Designing a minibinder against Lsr2

A phenylalanine on one strand of Lsr2, a nucleoid-associated protein of Actinomycetes, lies amid a largely hydrophobic site with acidic residues along its edge. An 86-residue helical minibinder meets this site with helices 1 and 3. Nothing here is measured: every structure and outcome is a prediction.

Target sequence: MAQKVKVLLLDDIDGGEADETVGFGLDGALYEIDLSDKHATELRDILEPFVRHARRARPKNAQGVRPARTQSNRDRSAEIREWARSRGLQVNDRGRIPATVIEQYENAH

Starting binder: QSPAERRIDYRIMARLAMLWLELPIPLIDFRERRIMKRDALRTIANWIRELQRLARRAKSSYTRNTALRLIAIFRAAARNVARQPQ

This is the structural model for those sequences.
Amino acid sequence: MAQKVKVLLLDDIDGGEADETVGFGLDGALYEIDLSDKHATELRDILEPFVRHARRARPKNAQGVRPARTQSNRDRSAEIREWARSRGLQVNDRGRIPATVIEQYENAH
Amino acid sequence: QSPAERRIDYRIMARLAMLWLELPIPLIDFRERRIMKRDALRTIANWIRELQRLARRAKSSYTRNTALRLIAIFRAAARNVARQPQ
């Protein structure tokens, strides 16, 4: 008798068969759940009116894996400003960091 | 539908969306053994009671039916948790 083993993705809501993995974020934490097509569609449909009117934000995933020293109440950009000042680049103490400075930082790291 | 009724339904829909996003958290925490079965079930049961209140307050059939669908989903989640080993 031939037997095949399949990887079965289980729906995290009801234990049935899942069709996809859906990622989402809530309050700076990132989650993944496995959902049937039915559950994934319902999730997306109920969120759609709010997504339509939302502004895009920087993904929080990168911040979740960053070193602990970047978790102060200061702007997320404090690390980039400290690096930029050490290189002699002109940056403000607050407000938006120029895209060119961010690009140089990312290229060096 | 009146402007006041639209505001009520909008706030209900926002709460429904938030509850939908929050549901995975106790399920994940239970799966990863961070909380006990009874804690996950209590949280879901509290949310089902809230969903039932929201369905009663809804002013449109769309909003009410959305709440009813979430109640069914949350009940399925509770049944799934209840049948798992500790």
């Amino acid at each position: 008798m031939a037997q095949k083993v399949k990887v079965l993705l289980l729906d995290d809501i009801d234990g049935g068969e899942a069709d996809e993995t859906v990622g989402f974020g809530l309050d700076g934490a990132l989650y993944e759940i496995d959902l049937s097509d039915k559950h994934a569609t319902e999730l997306r449909d109920i969120l759609e009116p709010f997504v339509r009117h939302a502004r895009r934000a920087r993904p929080k995933n990168a911040q979740g894996v960053r070193p602990a020293r970047t978790q102060s109440n200061r702007d997320r950009s404090a690390e980039i400003r400290e690096w930029a000042r050490s290189r002699g680049l002109q940056v403000n103490d607050r407000g938006r960091i120029p895209a060119t400075v961010i690009e140089q930082y990312e290229n060096a790291h | 539908q009146s402007p006041a009724e639209r505001r009520i339904d909008y706030r209900i829909m926002a709460r429904l969306a938030m509850l939908w996003l929050e549901l995975p958290i106790p399920l994940i925490d239970f799966r990863e053994r961070r909380i006990m079965k009874r804690d996950a079930l209590r949280t879901i049961a509290n949310w089902i009671r809230e969903l039932q209140r929201l369905a009663r307050r809804a002013k449109s059939s769309y909003t009410r039916n959305t709440a009813l669908r979430l109640i069914a989903i949350f009940r399925a989640a509770a049944r799934n948790v209840a049948r798992q080993p500790q």

Each variant is built on and compared with the reference, the best design so far. Edits always name binder residues.

1. A14 in helix 1 rests on target F50. In helix 3, A76 grazes target I13 and D14, and N80 lies against D14. Do A14F, A76Y and N80L together raise, lower or preserve predicted binding? They lower it sharply. No reliable pose emerges; the added bulk may crowd the interface, but no single edit can be blamed.

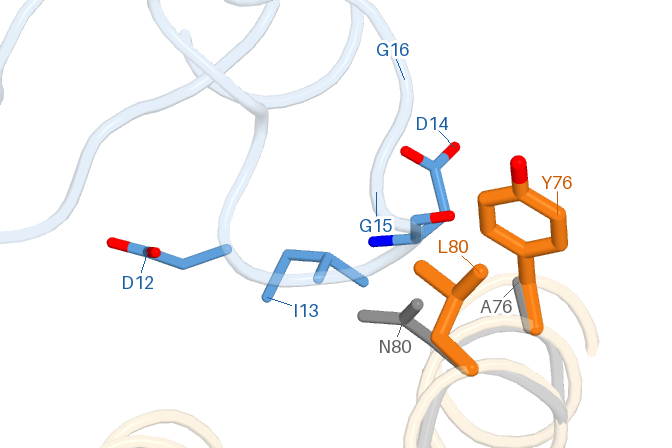
N80L and A76Y are overlaid on the earlier pose near target D12 to G16, with old side chains gray, new ones orange and target residues blue. The close-ups each come from a single predicted structure, whose polar contacts are dashed; the description keeps to bonds found in a majority of the models.

2. L16 in helix 1 only brushes target I46. Would the binder be expected to bind better or worse after L16G? Much worse, with no dependable pose. So slight a contact hardly explains this. Glycine may weaken the helix or remove packing that supports the binder's fold.

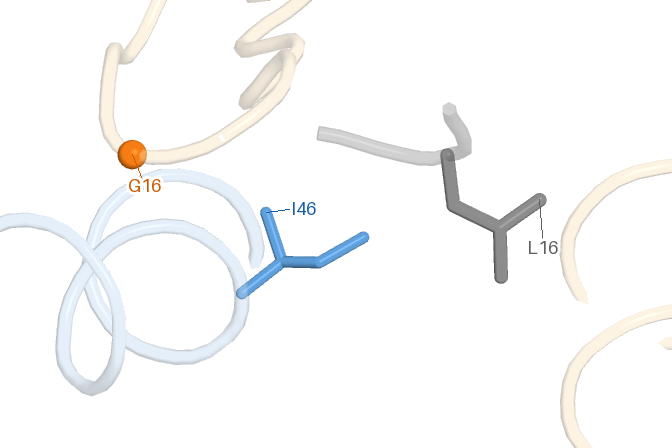
L16G is overlaid on the earlier pose beside target I46.

3. P26 in helix 1 makes no lasting contact with the target. How does P26L change predicted affinity? It probably raises it, and this variant becomes the reference. The leucine also stays off the target, but neighboring binder I25 adds contacts with target F24 and L26. Proline interrupts a helix's backbone hydrogen bonds, so replacing it plausibly seats this stretch better.

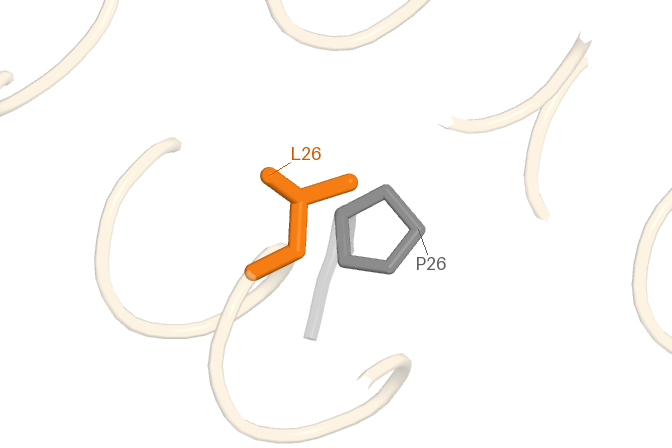
P26L is shown with no target residue close enough to draw.

4. Binder L23, I28 and N80 lie against target I13, Y31 and D14, respectively. Is modelled binding preserved, improved or reduced following L23F, I28Q and N80A? Greatly reduced, and the binder finds no convincing placement. A bulkier ring, a polar group in a greasy contact and a shortened side chain could each contribute.

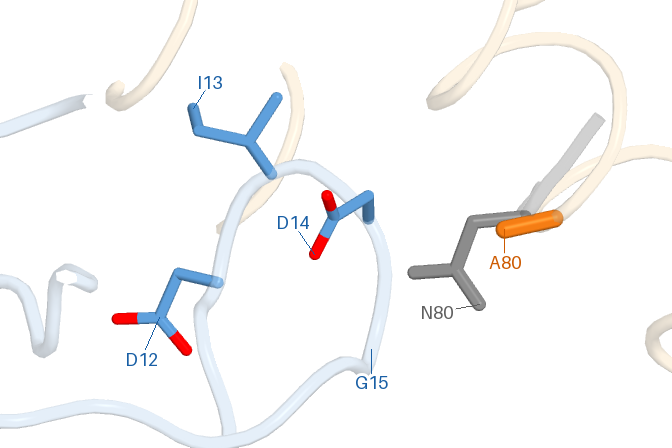
N80A is overlaid on the earlier pose near target D12, I13, D14 and G15.

5. Binder I25 covers target F24, L26 and Y31, R31 forms a salt bridge with target D12, and R83 hydrogen-bonds to the backbone of target D14. Could I25G, R31Q and R83Y cost the binder some of its predicted grip? Yes, the grip loosens drastically, leaving no trustworthy pose. Losing a hydrophobic side chain and positive charge near an acidic loop may be too much at once.

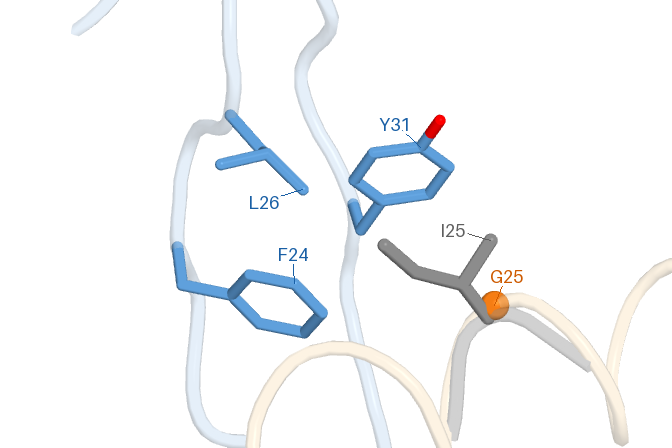
I25G is shown with target F24, L26 and Y31.

6. Binder L16 skims target I46, I28 leans on target Y31, and N80 meets target D14. Is a variant with L16M, I28V and N80D worth synthesizing for tighter binding? No, it is predicted to bind worse. M16 still skims I46, but V28 loses steady contact. D80 stays against D14 and pairs with target R96, while binder R83 loses its hydrogen bond. Other small gains around target D12 and I13 apparently cannot offset reduced packing or an acid beside an acidic loop.

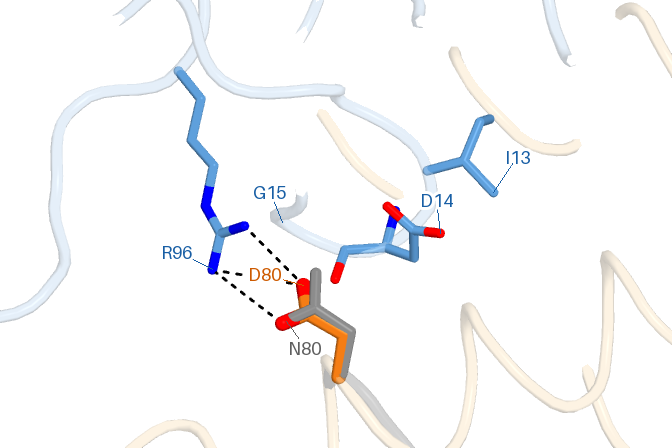
N80D is shown near target I13, D14, G15 and R96, with the old binder overlaid on the new pose.

7. In helix 1, A14 sits on target F50, E22 grazes target L26, and P24 nestles against target F24 and I33. Do A14M, E22V and P24Y raise, lower or preserve computed binding? They lower it severely, and no credible pose remains. Methionine or tyrosine may be too large for its space, though the edits cannot be judged separately.

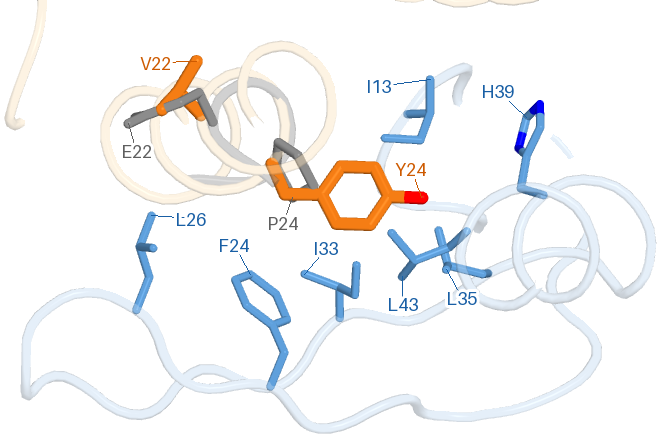
P24Y and E22V are overlaid on the earlier pose near target I13, F24, L26, I33 and L43.

8. R83 in helix 3 donates a hydrogen bond to the backbone of target D14. Would predicted binding be better or worse after R83K? Neither, it should be similar, and the reference stays. Lysine keeps the charge but makes no steady contact, which suggests that this hydrogen bond contributes little.

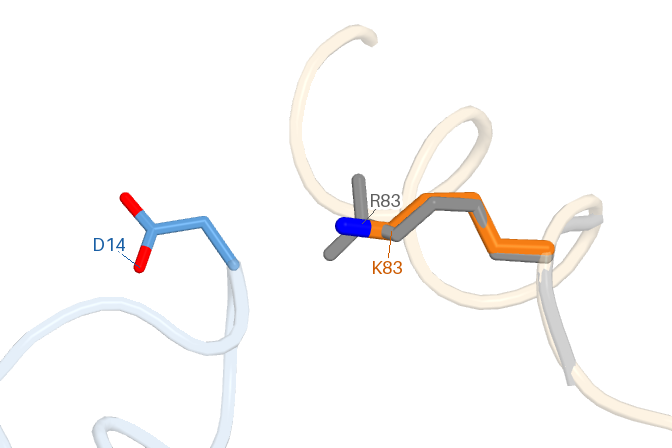
R83K is shown beside target D14.

9. L21 in helix 1 presses against target F24 and L47, while binder N80 and R83 touch target D14. How do L21N, N80A and R83H change predicted affinity? They probably lower it a great deal, as no pose is reliable. An amide in a hydrophobic contact is a plausible cause, though both helix 3 edits may add to the loss.

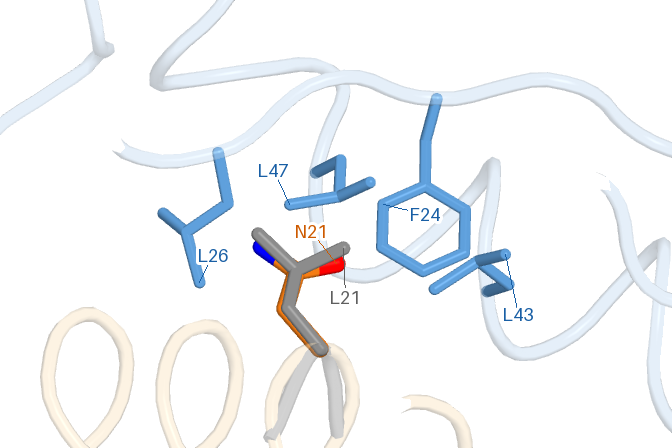
L21N is overlaid on the earlier pose among target F24, L26, L43 and L47.

10. L70 in helix 3 lies against target I46. Is computed binding preserved, improved or reduced following L70F? Reduced. The ring still meets I46, and binder M13 joins it, but binder T66 leaves I46 and R69 stops packing against target E42. The larger side chain may prop this part of helix 3 away from the target.

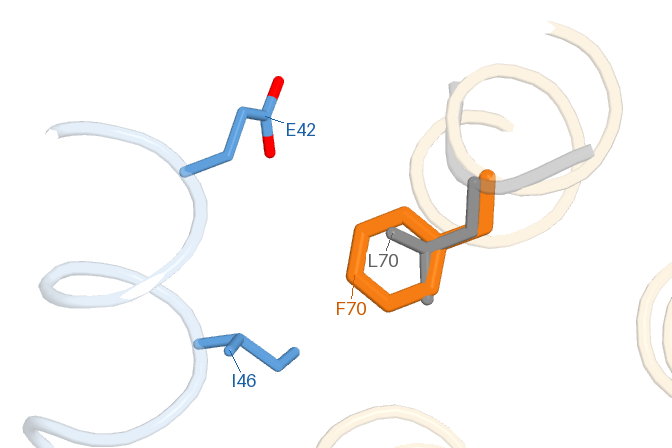
L70F is shown with target E42 and I46.

11. Binder P24 touches target F24 and I33. Could P24L cost the binder some of its grip? No, the modelled grip tightens, and this variant becomes the reference. Leucine keeps those partners and also reaches target I13 and L43. Binder I28 gains target F24, and I73 gains target I13 and E42, while binder L23 and A77 release I13. Leucine likely fills the hydrophobic space more fully, and removing proline may also steady helix 1.

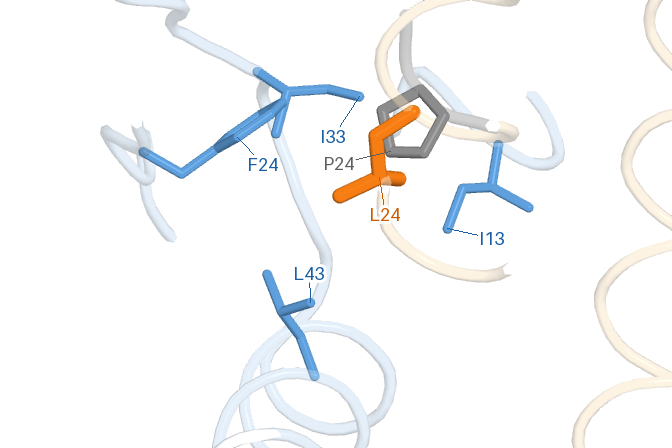
P24L is shown among target I13, F24, I33 and L43.

12. In helix 1, W20 spans target I13, E42, L43 and I46, L27 touches target I13, and F30 has no steady partner. Is the variant with W20F, L27V and F30Y worth synthesizing for tighter binding? Yes, the prediction improves, and all these edits pass into the reference. F20 retains only E42 and L43, V27 shifts to target D12, and Y30 stays off the target. The contacts do not explain the gain, and no edit can be credited alone.

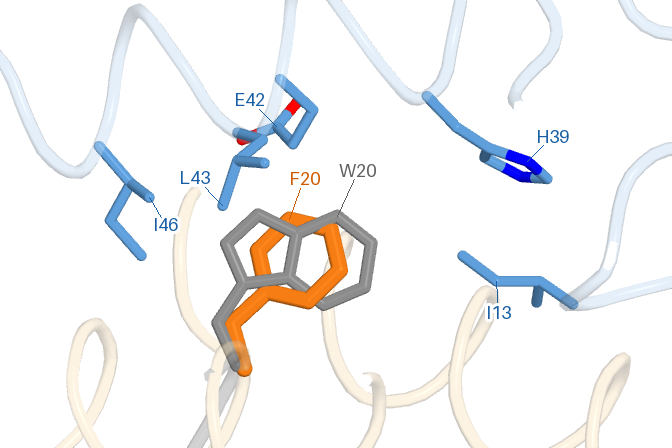
W20F is shown with target I13, H39, E42, L43 and I46.

13. Binder F20 rests on target E42 and L43, I28 on target F24, Y31 and I33, and L70 on target I46. Do F20E, I28Q and L70V raise, lower or preserve predicted binding? They lower it. E20 still touches L43 but brings negative charge close to E42. Q28 merely brushes target D12, E32 and I33, and V70 scarcely reaches I46. Repulsion and thinner hydrophobic packing probably share the blame.

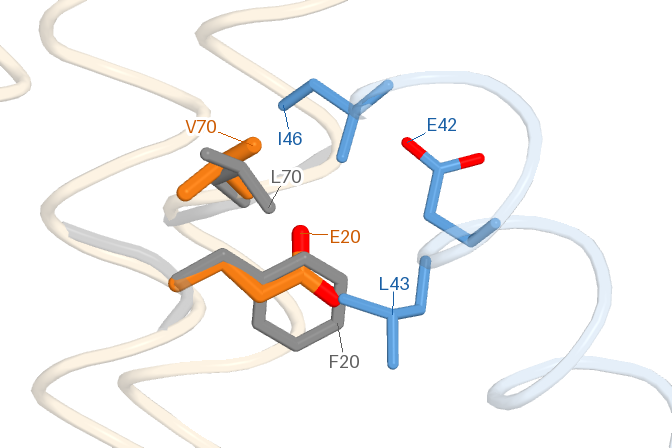
F20E and L70V are shown near target E42, L43 and I46, with the old binder overlaid on the new pose.

14. Binder A14 lies against target F50. Would the binder be expected to bind better or worse after A14G? Neither, it should be similar, so the reference is kept. Glycine hardly meets the ring, but binder M13 moves into contact with it and may make up for the lost methyl group.

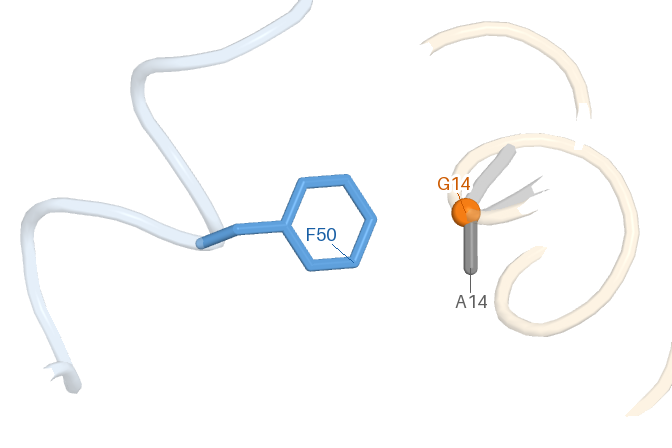
A14G is shown beside target F50.

15. Binder L21 sits against target F24 and L47. How does L21N alone change predicted affinity? It probably lowers it. Asparagine only grazes those residues, although binder A17 picks up target I46 and F20 picks up target I13. A polar amide likely suits this greasy surface poorly. The loss is milder than in variant 9, which had additional edits and a different reference.

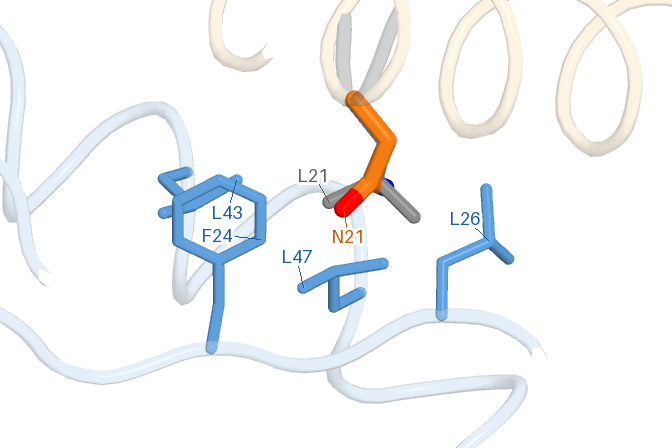
L21N is shown among target F24, L26, L43 and L47.

16. Binder A14 touches target F50, F20 touches target E42 and L43, and R69 both packs and forms a salt bridge with E42. Is modelled binding preserved, improved or reduced following A14G, F20Y and R69K? Preserved, and the reference stands. Y20 adds contact with target I13 and a hydrogen bond to the backbone of target H39. K69 keeps only the salt bridge, and binder M13 again meets F50 as G14 recedes. Small gains and losses may cancel.

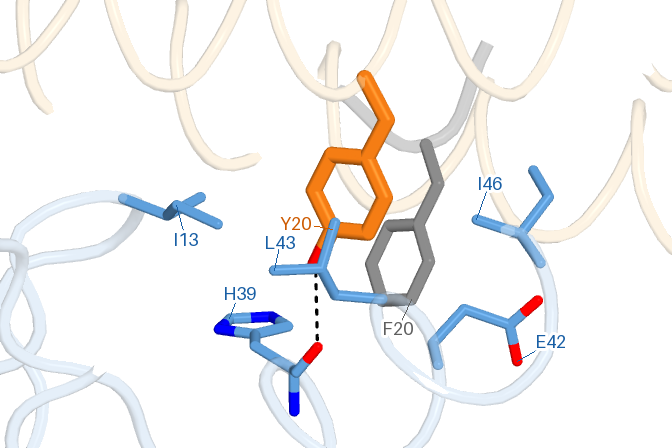
F20Y is shown with target I13, H39, E42, L43 and I46.

17. Binder I25 covers target F24, L26 and Y31. Could I25V cost the binder some of its predicted grip? No, the grip stays about as before, and the reference is unchanged. Valine keeps F24 and Y31, while binder L21 takes up target L26. A slightly smaller hydrophobic side chain seems sufficient when a neighbor covers the gap.

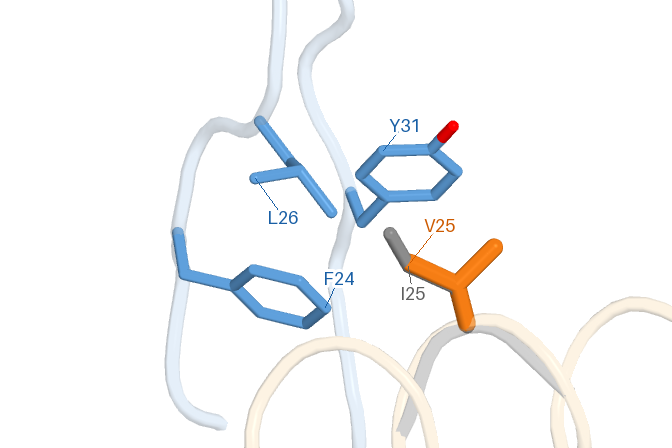
I25V is shown with target F24, L26 and Y31.

The best design overall is variant 12, which carries W20F, P24L, P26L, L27V and F30Y. Its interface is modelled with confidence, and it is predicted to bind far better than the starting binder.

Final binder: QSPAERRIDYRIMARLAMLFLELLILVIDYRERRIMKRDALRTIANWIRELQRLARRAKSSYTRNTALRLIAIFRAAARNVARQPQ

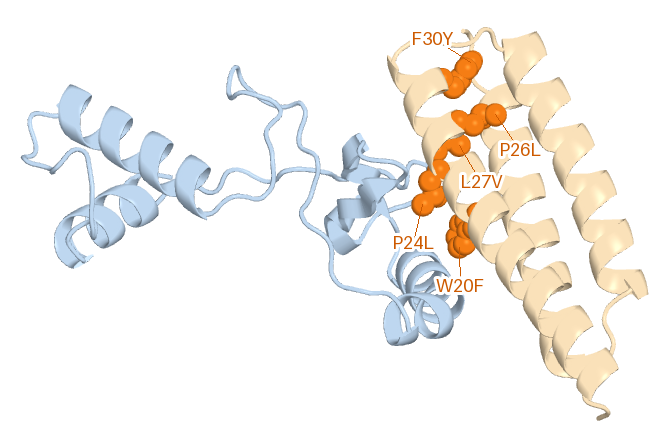
The final complex is shown with the target pale blue, the binder pale orange and side chains that differ from the start as orange spheres.

Against this target, the predictions favor a proline-free middle to helix 1 with a hydrophobic face of moderate bulk. Binder L21, L24, I25 and I28 form its center, gathering around target F24 and extending to I13, L26, Y31, I33, L43 and L47. Leucine suits positions 21 and 24, and position 25 accepts isoleucine or valine. Position 28 fares best as isoleucine, though its replacements come only with other edits.

Binder position 20 appears to suit phenylalanine or tyrosine against target E42 and L43. Y10, A14 and A17 cover target F50, with glycine tolerated at 14 and larger residues there seen only in combinations that fare badly. On helix 3, L70 and I73 pack along the target helix. At the acidic edge, the favored design pairs binder R31 with target D12 and R69 with target E42, and sets N80 against target I13 and D14.

The predictions argue against glycine at binder position 16, asparagine at 21 and phenylalanine at 70. Less firmly, they also discourage stripping the side chain from 25, making 28 polar, or placing acids beside target E42 and D14.